# Mutating an antibody Fv against a Hibiscus trionum histone acetyltransferase

The surface that the binder covers is mostly helical, with a cysteine-containing loop alongside. Lysines, histidines and an arginine give it a basic character, and leucines and valines lie among them. It belongs to a histone acetyltransferase from Hibiscus trionum, and the sequence used here may be a single domain of that protein.

Target: MMKKLSKVLEVLLHSARCRSRCSDPHCHLMKKLFSHSKACTVRSSGGCRHCKKAWLILIMHARNCKESDCVVPRCRDLKQHAKSLAQKPAVV

Starting Fv: VH: QVQLQQSGAELVKPGASVKISCKASGYTFTDYYMNWVKQRPGKGLEWIGQIDPEDGDTNYNGKFKGKATLTADKSSSTAYMQFSSLTSEDSAVYFCAREKDFISSALAYWGQGTTLTVSS VL: DIQMTQTTSSLSASLGDRVSISCRASQDLYKAVNWYQQKPDGTVKLLIHYSDILHSGVPSRFSGSGFGTDYSLTITNLEQEDIATYFCQQDRIFPATFGAGTKLEIK

Backbone model:
Amino acid sequence: MMKKLSKVLEVLLHSARCRSRCSDPHCHLMKKLFSHSKACTVRSSGGCRHCKKAWLILIMHARNCKESDCVVPRCRDLKQHAKSLAQKPAVV
Amino acid sequence: QVQLQQSGAELVKPGASVKISCKASGYTFTDYYMNWVKQRPGKGLEWIGQIDPEDGDTNYNGKFKGKATLTADKSSSTAYMQFSSLTSEDSAVYFCAREKDFISSALAYWGQGTTLTVSS
Amino acid sequence: DIQMTQTTSSLSASLGDRVSISCRASQDLYKAVNWYQQKPDGTVKLLIHYSDILHSGVPSRFSGSGFGTDYSLTITNLEQEDIATYFCQQDRIFPATFGAGTKLEIK
């Protein structure tokens, strides 16, 4: 359920590069979301709504990201995983 | 400016059905979940559920599953909540409320509330 | 369901005072807590989300804090307009659940 996808992905990229205290409230919110997902023990598999949202945002970013050196958390791992699946021949 | 305008107070008998409306303005109706909250004196606030007006997808509090039905009409920018088989325990003030934004699910915008009285 | 407990049902304070309203969860929320104000006329407003982020337009005399299961709302320099009932809410896991509320009166 990803509404305003382009705006959300812009905020994700900004927040991943932003190292100082930022006055942009969307940047602050995005950092809080990922800080939560890093610490949360329930995670999306246990029904945590915040972890589900963070994971979905990361997946949607990684699907279209072409940067090999992307600074977005987990982006390199997600692209490598997607690449491995695409290269694996179908067994049929 | 975001505004949520709810339908007026309802006085109904036990066993009846009622449909409460929440008309949204000042934003793109289909972009945000609409939530519903029940408030009874002494029982505090209870989250009933939410609906995505884009596709009608819903999440219900299990306590209200089968009791409340959430719908949305894109063309009129109006969300609805229907109750069936009303009892005195359904007497309450009911709010619609919209999430703050896509990142935060906090309920940032509230309707004025609709008082439902179920009386024999 | 996650239970949210506000043990103080009502609180009385003077103009200019500092008060804190407590909220305890039945399990860790990892800062997934929101605070709402309900005025006597029934109007509800969001004050704080993600435990400590001020909603736009809310006066800076409101602040939130907390970790794990223990969260609080702090109001400084109490004003007459702060007469209201204050609710905490968790939105980590469905169903979202609220505390029972703390009614603030100003003497």

All structures here are predictions, and every change in binding is computed from them rather than measured. Numbering runs sequentially along each chain, without an antibody scheme, and binder residues are labelled heavy or light. Each mutant is compared with the parent, the best design up to that point. The model cannot place the starting Fv on the target with confidence.

## 1. Light Y30I and light D91S

The predicted effect of light Y30I in CDR-L1 with light D91S in CDR-L3 is negative. The pair removes an aromatic ring and a negative charge, but neither design has a reliable pose, so contacts offer no explanation.

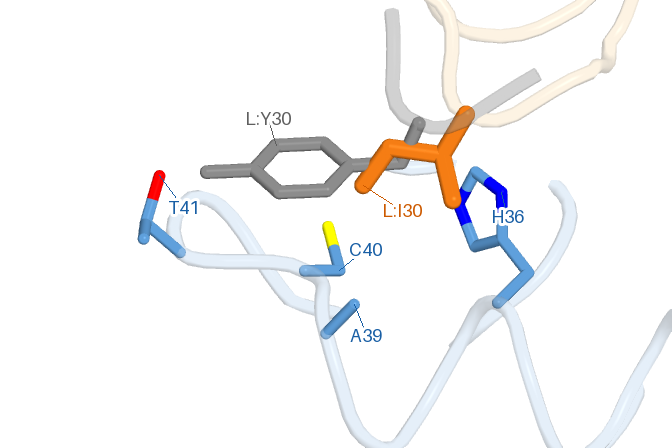
Light Y30I, with the old side chain in gray, the new one in orange, and target His36, Ala39, Cys40 and Thr41 in blue. Each close-up shows one of several predicted models, with close polar atoms joined by dashes; the text goes by what most predictions agree on, which may be fewer bonds.

## 2. Heavy F102M

With heavy F102M in CDR-H3, the Fv is predicted to bind more weakly. A flexible thioether replaces a rigid ring, and the placement on the target stays uncertain.

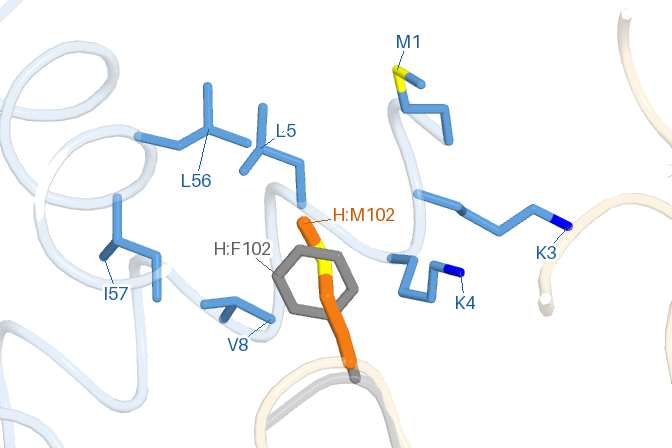
Heavy F102M with target residues including Lys4, Leu5, Val8 and Ile57.

## 3. Heavy D52F and heavy F102I

Combining heavy D52F in CDR-H2 with heavy F102I is computed to be unfavorable. One site trades an acid for a ring and the other a ring for a branched chain. Their effects cannot be separated, and no dependable pose emerges.

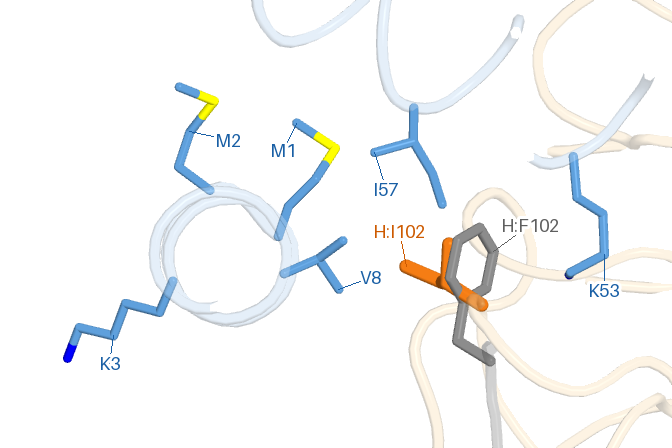
Heavy F102I with target residues including Val8, Lys53 and Ile57.

## 4. Heavy I103R

Predicted affinity decreases with heavy I103R in CDR-H3. An added positive charge may suit a basic target poorly, although there is no trustworthy pose to check this against.

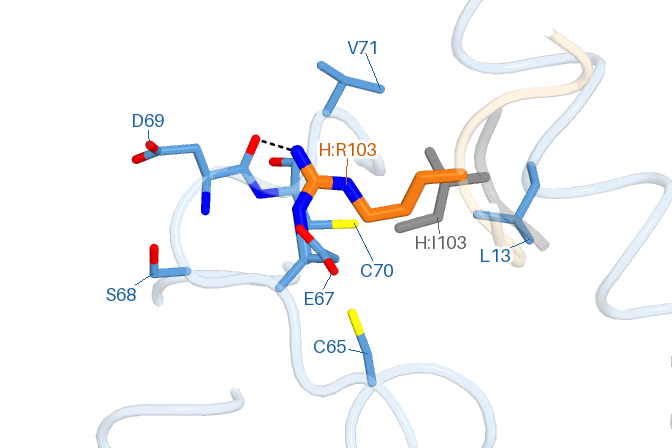
Heavy I103R, with the old binder laid onto the new pose, and target residues including Leu13, Glu67, Asp69 and Val71.

## 5. Light F94E

Light F94E in CDR-L3 makes the Fv less likely to bind, by the model. The pose is still unresolved, but the result suggests that adding an acid is not enough in itself, even against a basic target. The starting Fv remains the parent.

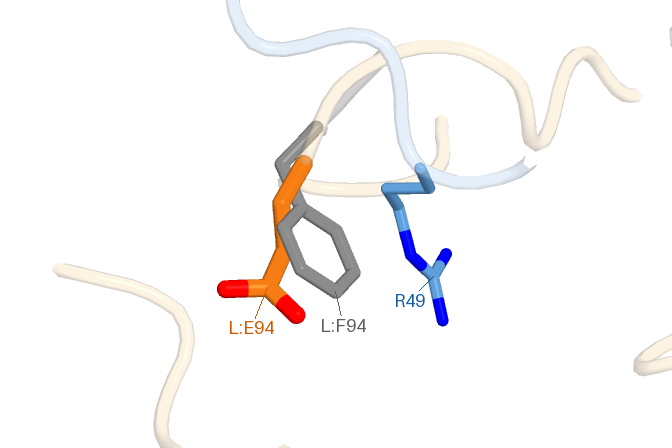
Light F94E with target Arg49.

## 6. Heavy D101S

Predicted affinity increases with heavy D101S in CDR-H3. The model now settles on a pose, in which heavy Ser101 only grazes target Leu29 and Lys53. Since serine makes so little contact, the benefit may come from removing a carboxylate that is costly to desolvate beside a leucine. This mutant becomes the parent.

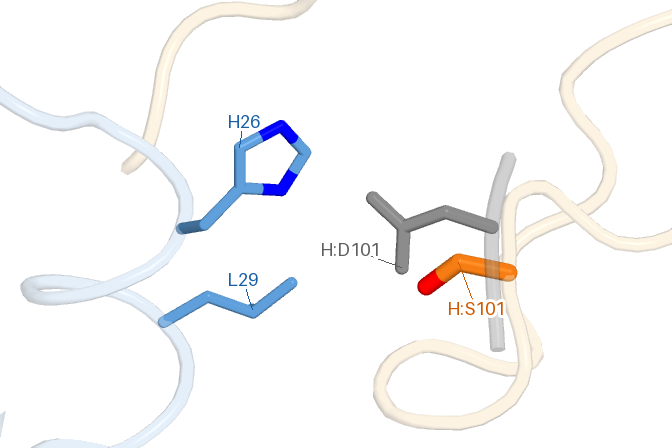
Heavy D101S with target His26 and Leu29.

## 7. Heavy Q50D and light L29V

Heavy Q50D in CDR-H2 with light L29V in CDR-L1 has a strongly negative predicted effect. In the parent, heavy Gln50 just reaches target Arg49, and light Leu29 brushes target His36. The mutant no longer docks reliably. Such faint contacts do not explain so large a loss, and either mutation could be responsible.

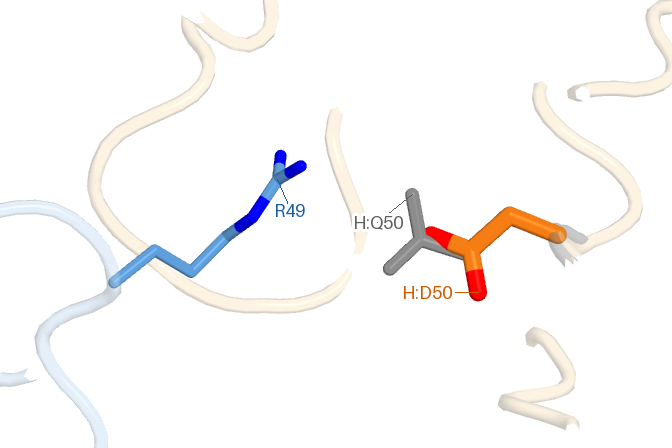
Heavy Q50D with target Arg49, the mutant laid onto the parent's pose.

## 8. Light R92M

The mutant carrying light R92M in CDR-L3 is predicted to bind much more tightly. Light Arg92 rests against target Val42, whereas methionine settles against target His36, Cys48 and His50. The main-chain hydrogen bond with target Arg49 persists.

Elsewhere, heavy Glu99 gains a salt bridge to target Arg49, and light Tyr30 gains packing against target Thr41. A neutral, flexible side chain probably fits among the histidines and cysteine better than a cation does, especially with a target arginine nearby. This mutant is the new parent, and it retains heavy Ser101.

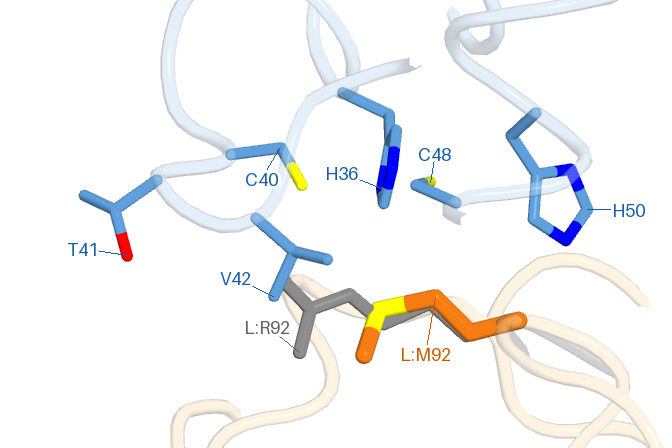
Light R92M with target residues including His36, Val42, Cys48 and His50.

## 9. Light A32N and light D91H

Light A32N in CDR-L1 together with light D91H is computed to be highly unfavorable. Light Asn32 forms hydrogen bonds to target His36 and His50, which alanine hardly reaches. Light His91 keeps a backbone hydrogen bond to target Arg49 and engages that residue further, but loses the aspartate's bonds to target His50.

The heavy chain gains contacts with target Met1, Lys3 and Lys4. Meanwhile, light Tyr30 loses its backbone bond to target His36 and its packing against target Thr41, and light Tyr50 leaves target Leu33. The larger side chains may unseat the light chain, at a cost that the new bonds do not repay.

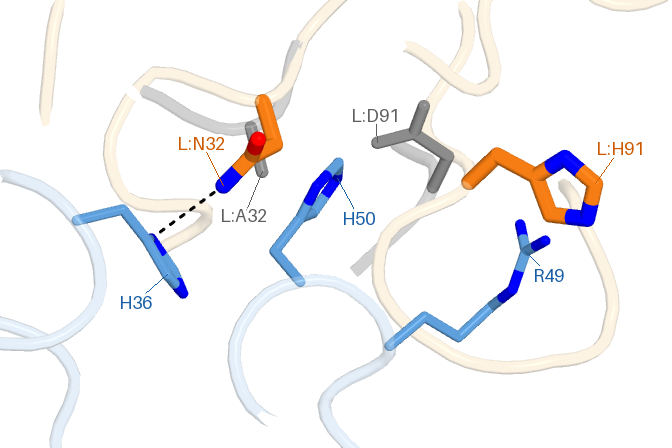
Light D91H and light A32N with target His36, Arg49 and His50.

## 10. Heavy S105W

Heavy S105W in CDR-H3 decreases predicted affinity. Tryptophan lies against target Arg49, His50 and Lys53, which serine only skims, but the backbone hydrogen bond from heavy Phe102 to target Lys53 disappears. The extra bulk may push the loop out of position.

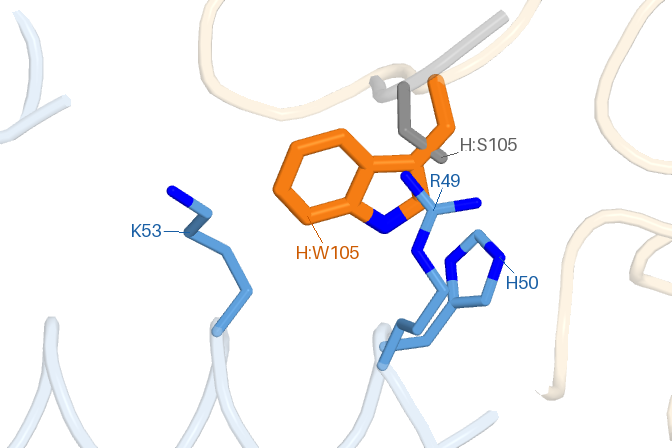
Heavy S105W with target Arg49, His50 and Lys53.

## 11. Light Y30L

With light Y30L, the Fv is predicted to bind more weakly. Leucine preserves the backbone bond to target His36 and the packing against target His36, Ala39 and Cys40. It loses both the packing and the hydrogen bond at target Thr41, which suggests that tyrosine's reach and hydroxyl are useful here.

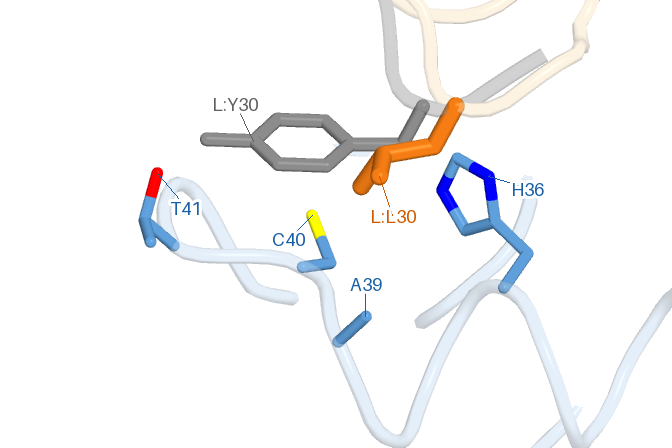
Light Y30L with target His36, Ala39, Cys40 and Thr41.

## 12. Light M92K

The predicted effect of light M92K is negative. Lysine still lies against target His36 and Cys48 and keeps the main-chain bond with target Arg49. However, packing against target His50 is lost, as is the salt bridge from heavy Glu99 to target Arg49. Both lysine and arginine trail methionine, so positive charge is a likely liability at this position.

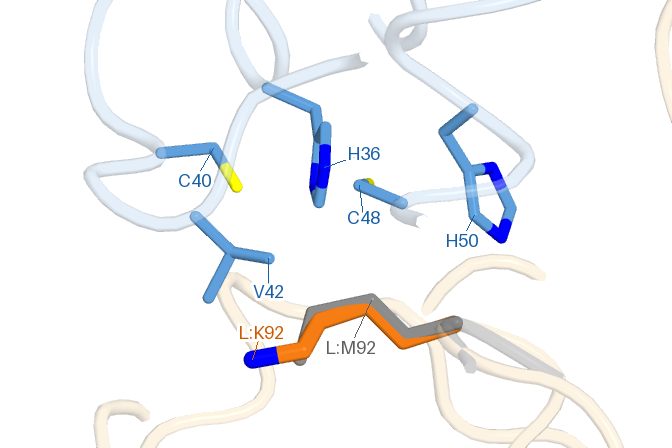
Light M92K with target residues including His36, Cys48 and His50.

## 13. Heavy S104Y

Heavy S104Y in CDR-H3 leaves the Fv far less likely to bind, by the model. Like serine, tyrosine contacts target Leu29, and it adds hydrogen bonds to the backbone of target His26 and Met30. Neighboring heavy Ile103, however, loses its packing against target Leu29. A small residue here may be what lets the isoleucine sit properly.

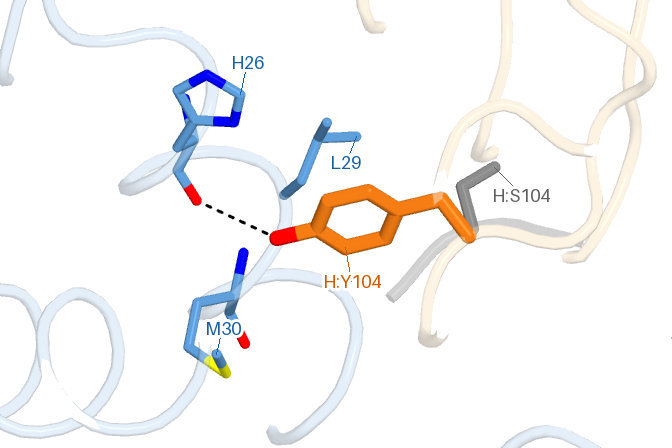
Heavy S104Y with target His26, Leu29 and Met30.

## 14. Heavy S101W and heavy F102V

Pairing heavy S101W with heavy F102V is computed to be favorable. Where serine makes little contact, heavy Trp101 spreads across target Val8, Val11, His26 and Leu29. Heavy Val102 gives up the phenylalanine's packing against target Val8, Lys53 and Ile57, keeps target Leu5 and adds target Lys4. Its backbone bond to target Lys53 survives.

Heavy Thr30 and heavy Tyr33 gain contacts with target Lys4, and heavy Glu54 with target Lys3, while light Tyr50 parts from target Leu33 and light Ile53 from target Leu29. The indole plausibly suits this largely nonpolar patch, with valine making room, but neither mutation is tested alone. Both pass into the new parent.

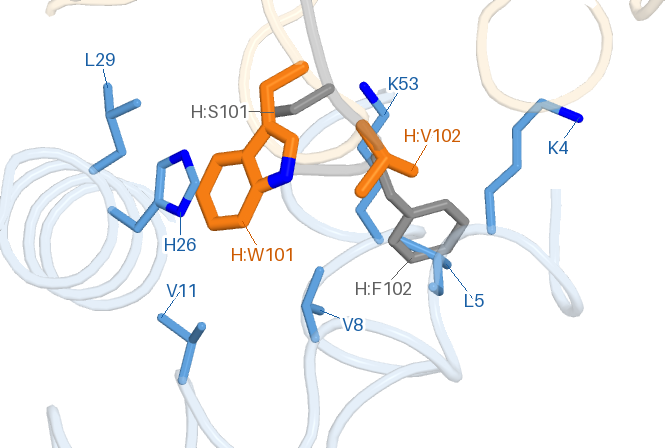
Heavy F102V and heavy S101W with target Lys4, Leu5, Val8, Val11, His26, Leu29 and Lys53.

## 15. Heavy W101G and light M92R

Predicted affinity decreases sharply with heavy W101G and light M92R. The pair removes the indole covering target Val8, Val11, His26 and Leu29, along with the methionine against target His36, Cys48 and His50, and the pose becomes uncertain. Arginine already compares poorly with methionine in mutant 8, so glycine's share of the loss is unknown.

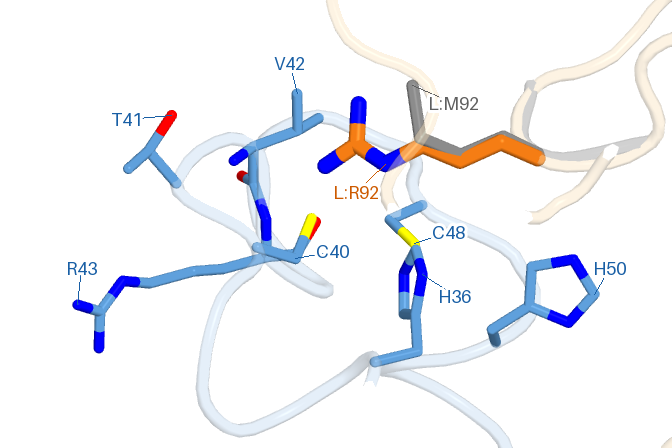
Light M92R, with the mutant laid onto the parent's pose, and target residues including His36, Val42, Cys48 and His50.

## 16. Heavy L107F

The predicted effect of heavy L107F in CDR-H3 is about neutral. Neither leucine nor phenylalanine makes lasting contact with the target, which probably explains the tolerance. The parent keeps leucine.

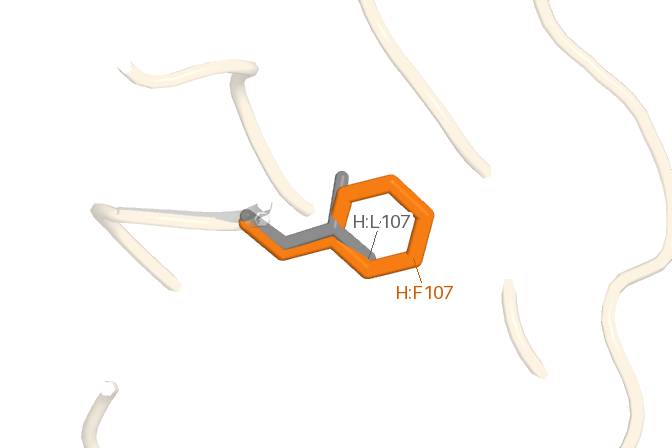
Heavy L107F, with no target residue near enough to be drawn.

## 17. Heavy T30W

Heavy T30W in CDR-H1 leaves predicted affinity essentially unchanged. Both residues bond to target Lys4 through their backbone, so the side chain appears to matter little. The parent keeps threonine.

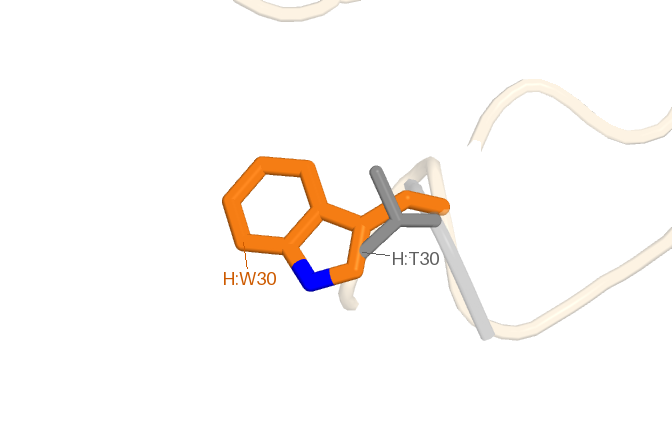
Heavy T30W, with no target residue within drawing range.

## The resulting design

The best design overall is mutant 14, which is predicted to bind much more tightly than the starting Fv and has a confidently modelled interface. It differs from the start by heavy D101W, heavy F102V and light R92M.

Final Fv: VH: QVQLQQSGAELVKPGASVKISCKASGYTFTDYYMNWVKQRPGKGLEWIGQIDPEDGDTNYNGKFKGKATLTADKSSSTAYMQFSSLTSEDSAVYFCAREKWVISSALAYWGQGTTLTVSS VL: DIQMTQTTSSLSASLGDRVSISCRASQDLYKAVNWYQQKPDGTVKLLIHYSDILHSGVPSRFSGSGFGTDYSLTITNLEQEDIATYFCQQDMIFPATFGAGTKLEIK

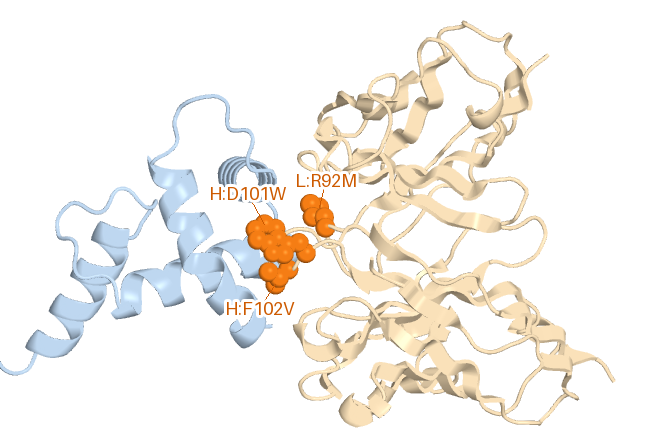
The whole final complex, with the target in pale blue, the binder in pale orange, and side chains that differ from the start as orange spheres.

## What this target wants from a binder

The predictions favor uncharged side chains at heavy position 101 and light position 92. In CDR-H3, they favor heavy Trp101 paired with heavy Val102 over the patch around target Leu5, Val8, Val11 and Leu29, with heavy Ile103 against target Leu29, Met30 and Leu33. In the light chain, they favor light Met92 against target His36, Cys48 and His50, and light Tyr30 reaching target Thr41. Light Asp91 and light Phe94, which engage target Arg49, also appear worth keeping, although the aspartate is changed only alongside other mutations.

Acidic residues complement the target's positive charges in the final model. Heavy Asp31 pairs with target Lys7, heavy Asp52 with target Lys4, heavy Glu54 with target Lys3, heavy Glu99 with target Arg49, and light Asp52 with target Lys32. None of these positions is tested alone.

The predictions disfavor a cation at light 92 or heavy 103, an acid at heavy 101 or light 94, and bulky aromatics in place of heavy Ser104 and heavy Ser105. At those serines, the new contacts come at the expense of a neighbor's, and the model prefers the small side chain.